Side-chain replacements in a minibinder modelled against an ABC-type transport auxiliary lipoprotein

A lysine on a strand near the C-terminus marked the middle of the binding site on the target, a bacterial protein containing an ABC-type transport auxiliary lipoprotein component domain. Beside this strand ran a helix bearing arginines and a tryptophan, and a 90-residue minibinder lay across both. All structures and outcomes were computed rather than measured, so every statement about binding is a prediction from a modelled interface.

Target sequence: MGGRAVRATLVLGAAALWLAGCGSTPKATFDLSAPRDIAVAQGPARGLMVVATPTALQVLDTDRIVVMPRPGEVAYADDSQWTDRLPNLLQARIIQAFENASRLRAVGRPGDRLVPDWTLVTEIRRFGVVVEDGQPTAVVEVAVKLVTDRGGRIAAGKVFKGTSPGATDGAGAAAALDSALAIVLRDMVRWATTRI

Starting binder sequence: GLSEDELQDIQNQVDELVIDFLDANRGTLSPAQRDALISAENRSDEAVQRAIAEGTEEAEQAFRDAARRVLDLLREFGADGVDEVLALVQ

The first helix of the binder brought Asn12 and Asp15 to the central lysine, target Lys158, and salt-bridged target Lys161 through Asp5 and target Arg190 through Glu16 and Asp20. The second helix reached target Arg195 and the strand from Ala155 to Val159. Each mutant carried one replacement and was compared with the template, meaning the best design up to that point.

Replacing Asp15 to Glu in the binder's first helix was strongly disfavored by the calculation. Asp15 had rested against target Lys158 and formed a salt bridge with it, whereas the mutant could not be placed on the target with confidence. Glutamate keeps the charge but adds a methylene group, which suggested that the reach of the acid mattered here.

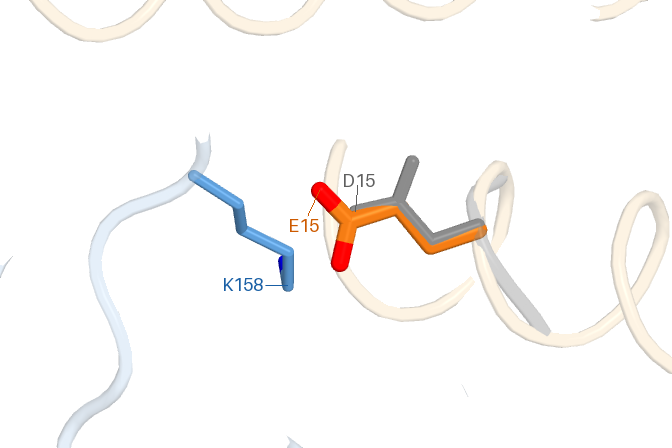
Binder Asp15 to Glu beside target Lys158, with the mutant overlaid on the template's pose, the old side chain in gray, the new one in orange and target residues in blue. These views use one predicted model apiece and draw its polar contacts as dashes; the text follows the consensus of the predictions, so the two can differ.

Ile19 to Leu, one turn further along the same helix, was predicted to diminish binding sharply. The isoleucine had lain against Arg190, Trp191 and Thr194 of the target helix, and no reliable arrangement of the complex emerged with leucine. The two side chains are equal in size and similarly nonpolar, so the position of the branch may have determined the fit.

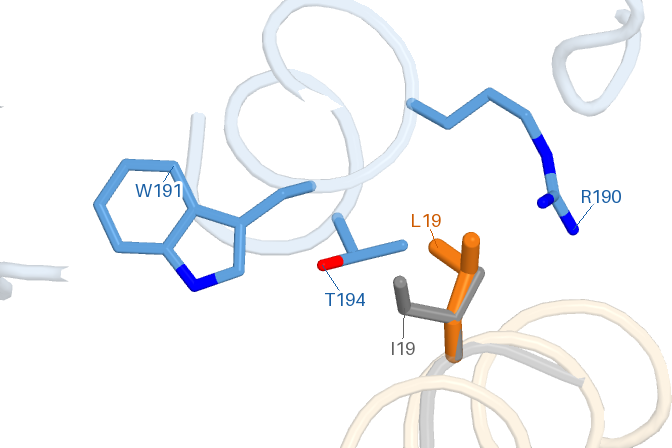
Binder Ile19 to Leu, overlaid on the template's pose, with target Arg190, Trp191 and Thr194.

With Gln49 to Ser in the binder's second helix, the modelled interaction got weaker. Glutamine had packed against target Val159, which the shorter serine only grazed. A hydrogen bond appeared between binder Asn42 and target Arg195, but apparently did not make up for the reduced packing on the strand.

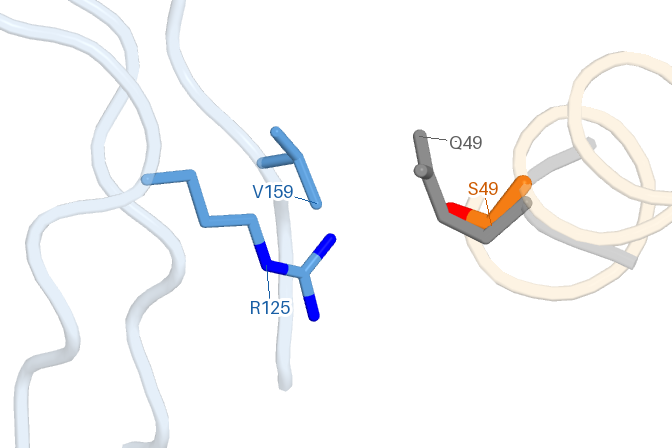
Binder Gln49 to Ser with target Arg125 and Val159.

The Asp45 to Trp mutant, also altered in the second helix, was far less likely to bind, by the model. Asp45 had sat against target Lys158, and with tryptophan the binder's position became uncertain. The large indole ring probably found too little room against the strand.

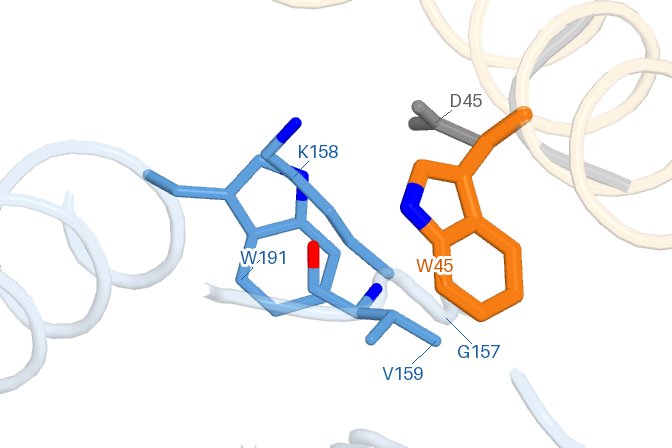
Binder Asp45 to Trp, overlaid on the template's pose, with target Gly157, Lys158, Val159 and Trp191.

Asp45 to Asn was predicted to boost binding greatly, and this mutant became the template. Asparagine packed against target Lys158 just as aspartate had. Elsewhere, binder Arg34 gained a hydrogen bond to the backbone of target Arg195, while binder Ile19 lost its packing against target Arg190 and Thr194. These shifts did not readily explain so large a gain. However, Asp45 had formed no salt bridge with the lysine, and a neutral amide of the same size may have been easier to bury, since stripping water from an unpaired carboxylate is costly.

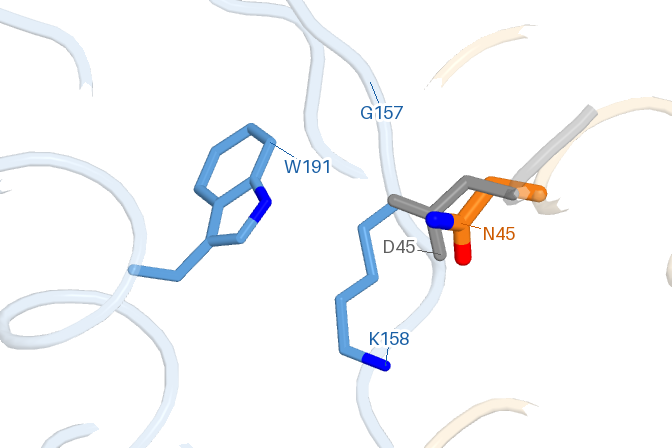
Binder Asp45 to Asn with target Gly157, Lys158 and Trp191.

Leu22 to His, in the binder's first helix, was predicted to destabilize the complex. Both side chains lay against target Thr194, and binder Ile19 even recovered its packing with target Arg190 and Thr194, so the contacts alone did not account for the decline. The flat, polar imidazole may have covered the threonine less well than leucine did.

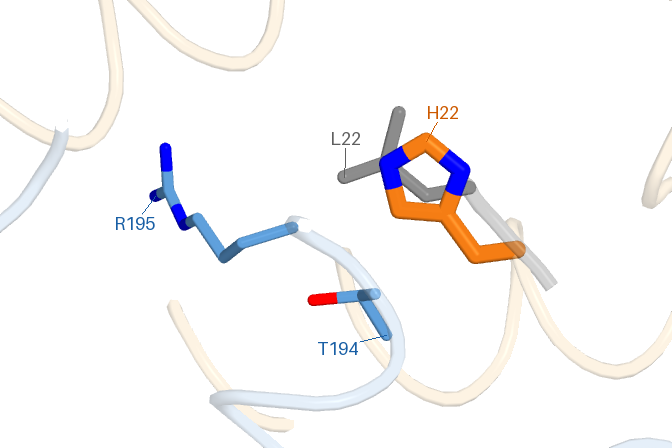
Binder Leu22 to His with target Thr194 and Arg195.

The calculation heavily disfavored Glu41 to Leu in the second helix. Glu41 had formed a salt bridge with target Arg195, and the mutant had no dependable position on the target. Leucine offers neither a charge nor a hydrogen-bond acceptor, so the loss of the arginine's partner was the likely cause.

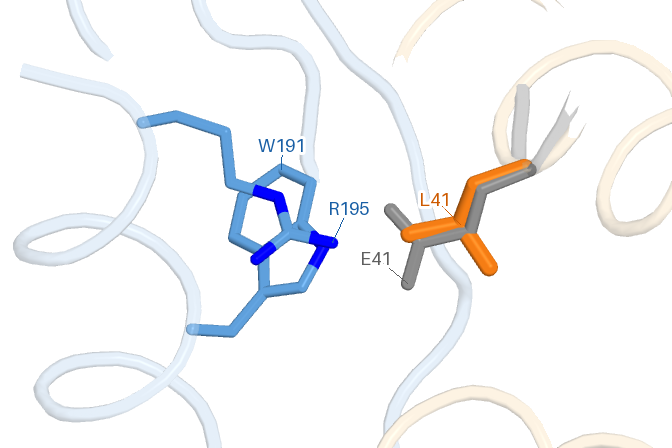
Binder Glu41 to Leu, overlaid on the template's pose, with target Trp191 and Arg195.

Binder Asp15 to Asn made the modelled interaction weaker. The amide still packed against target Lys158, but a hydrogen bond took the place of the salt bridge. Binder Asn12 also lost its hydrogen bond to that lysine, while binder Asn45 gained one to the backbone of target Gly157. The exchange that had helped at position 45 was thus unfavorable at position 15, plausibly because this aspartate had been using its charge. Together with the glutamate result, this suggested that length preserved the fit and charge added to it.

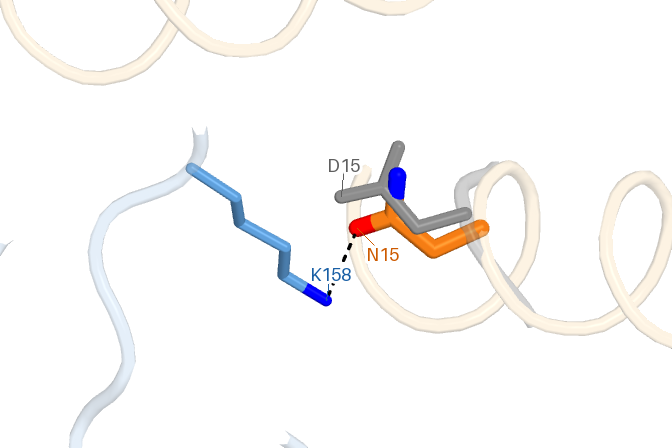
Binder Asp15 to Asn with target Lys158.

Asp23 to Ala, near the end of the first helix, left predicted binding essentially unchanged, and the template was retained. Aspartate had rested on Ala41 in a target loop, whereas alanine only brushed that residue and target Thr194. A close approach between the like charges of binder Arg26 and target Arg103 also disappeared. Either the small loss and the small relief cancelled, or this edge of the interface contributed little.

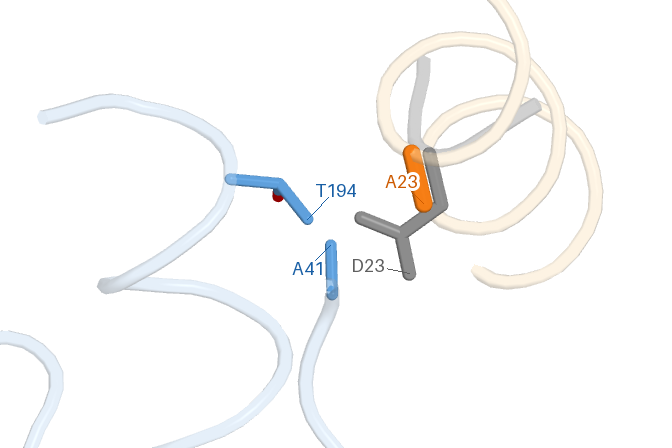
Binder Asp23 to Ala with target Ala41 and Thr194.

Binder Asn45 to Ser was predicted to destabilize the complex severely. Serine gave up the packing against target Lys158 and made only a faint contact with target Gly157. The hydrogen bond from binder Asn12 to the lysine was lost as well, although binder Ile19 regained contact with target Thr194. A neutral polar group was evidently insufficient, and the side chain appeared to need enough length to reach the lysine.

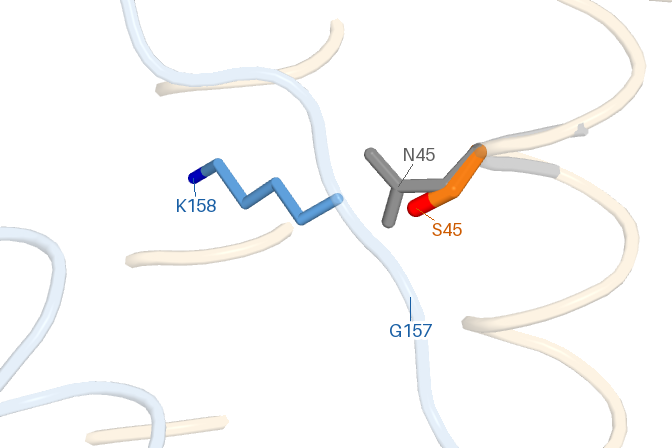
Binder Asn45 to Ser with target Gly157 and Lys158.

Gln8 to Phe, early in the first helix, was favored by the calculation and was carried forward with Asn45 as the new template. Glutamine had only skimmed target Lys158 and Val159, whereas the phenyl ring packed against target Glu141, Val159 and Lys161. Binder Glu4 also gained a salt bridge with target Arg126. The ring probably supplied a broad nonpolar face for the valine and for the aliphatic stems of the two charged residues, a surface that glutamine had left largely unused.

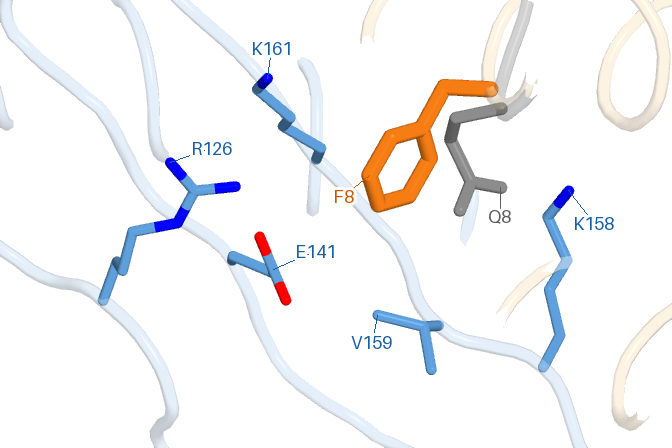
Binder Gln8 to Phe with target Arg126, Glu141, Lys158, Val159 and Lys161.

With binder Asn45 to Pro, the modelled interaction got much weaker. Proline packed against target Gly157 as well as Lys158. Binder Gln11 gained packing against that lysine and a hydrogen bond to the backbone of target Val159, and binder Asp15 gained a salt bridge with target Arg195. The added contacts therefore did not explain the outcome. Proline lacks the backbone NH needed for helical hydrogen bonding, and it may have strained the second helix in addition to removing the side-chain amide.

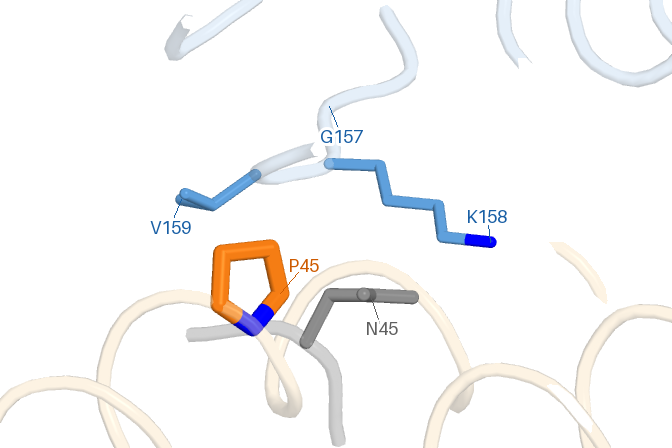
Binder Asn45 to Pro with target Gly157, Lys158 and Val159.

Binder Gln49 to Trp was predicted to diminish binding substantially. Tryptophan kept the packing against target Val159, but binder Phe8 lost contact with target Glu141, and binder Glu4 lost its salt bridges with target Arg126 and Lys161. Because positions 8 and 49 both met the same valine, the bulky ring may have crowded the start of the first helix out of place. With serine apparently too short, a side chain of intermediate size seemed best suited here.

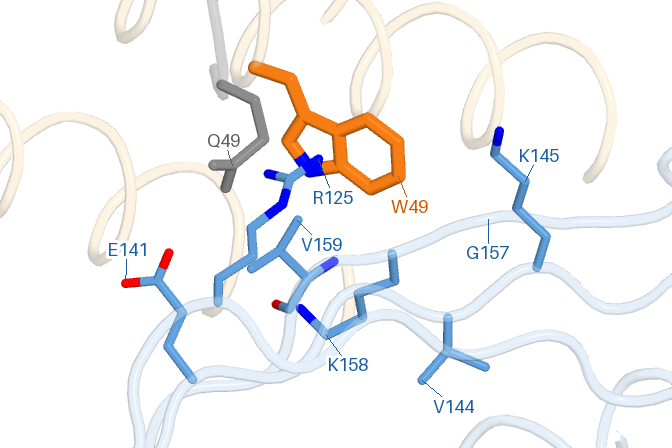
Binder Gln49 to Trp with target residues including Arg125, Glu141, Lys158 and Val159.

The model rated the binder Asp15 to Pro mutant much less likely to bind. In place of the packing and salt bridge with target Lys158, it returned no trustworthy bound arrangement. Proline removed the charge, as asparagine had, but it also could not hydrogen-bond to the lysine and probably distorted the middle of the first helix.

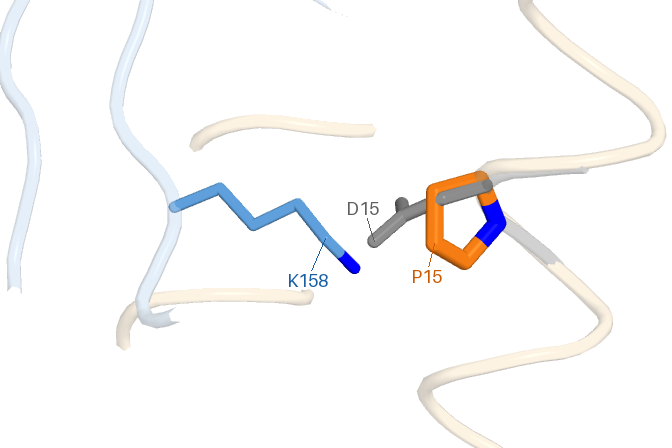
Binder Asp15 to Pro, overlaid on the template's pose, with target Lys158.

Binder Asn45 to Trp was strongly disfavored by the calculation. Asparagine had fitted against target Lys158, while the mutant could not be positioned reliably. Tryptophan had behaved the same way in the starting design, which supported the inference that space at this position was limited.

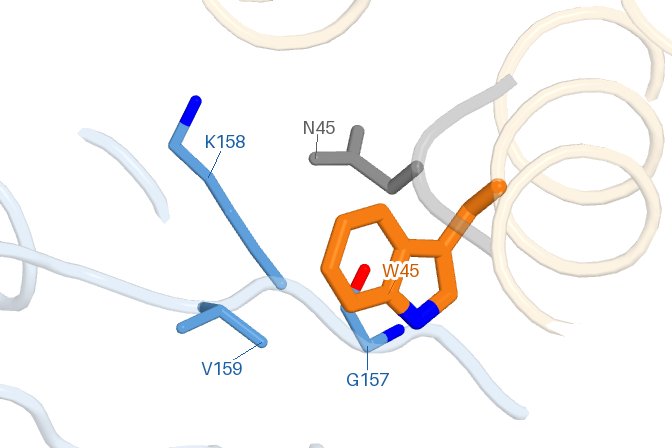
Binder Asn45 to Trp, overlaid on the template's pose, with target Gly157, Lys158 and Val159.

The best design overall combined Asp45 to Asn with Gln8 to Phe. It was predicted to bind far more strongly than the starting design, and its interface was modelled with confidence.

Final binder sequence: GLSEDELFDIQNQVDELVIDFLDANRGTLSPAQRDALISAENRSNEAVQRAIAEGTEEAEQAFRDAARRVLDLLREFGADGVDEVLALVQ

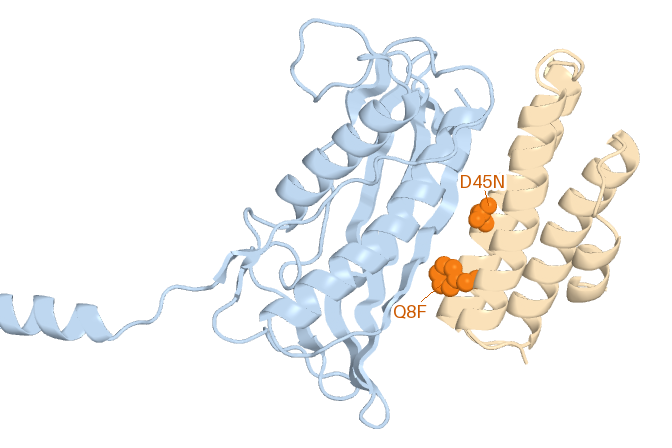
The final complex, with the target in pale blue, the binder in pale orange and the side chains that differ from the start, Phe8 and Asn45, as orange spheres.

Taken together, the predictions favored a closely fitted set of binder side chains around target Lys158: a short acid at position 15 for the salt bridge and a neutral amide at position 45 for packing, accompanied by a hydrogen bond from Asn12. Around target Val159 they favored an aromatic ring at position 8 and a medium-sized glutamine at position 49. Along the target helix they favored isoleucine at position 19 against Trp191, leucine at position 22 against Thr194, and an acid at position 41 paired with Arg195. Binder Glu4, Asp5, Glu16 and Asp20 formed further salt bridges in the model but were not varied, and position 23 tolerated alanine. The changes to avoid, by these predictions, were tryptophan or serine at positions 45 and 49, proline at positions 15 and 45, histidine at position 22, loss of the charge at position 15 or 41, and even the conservative changes to glutamate at position 15 and leucine at position 19.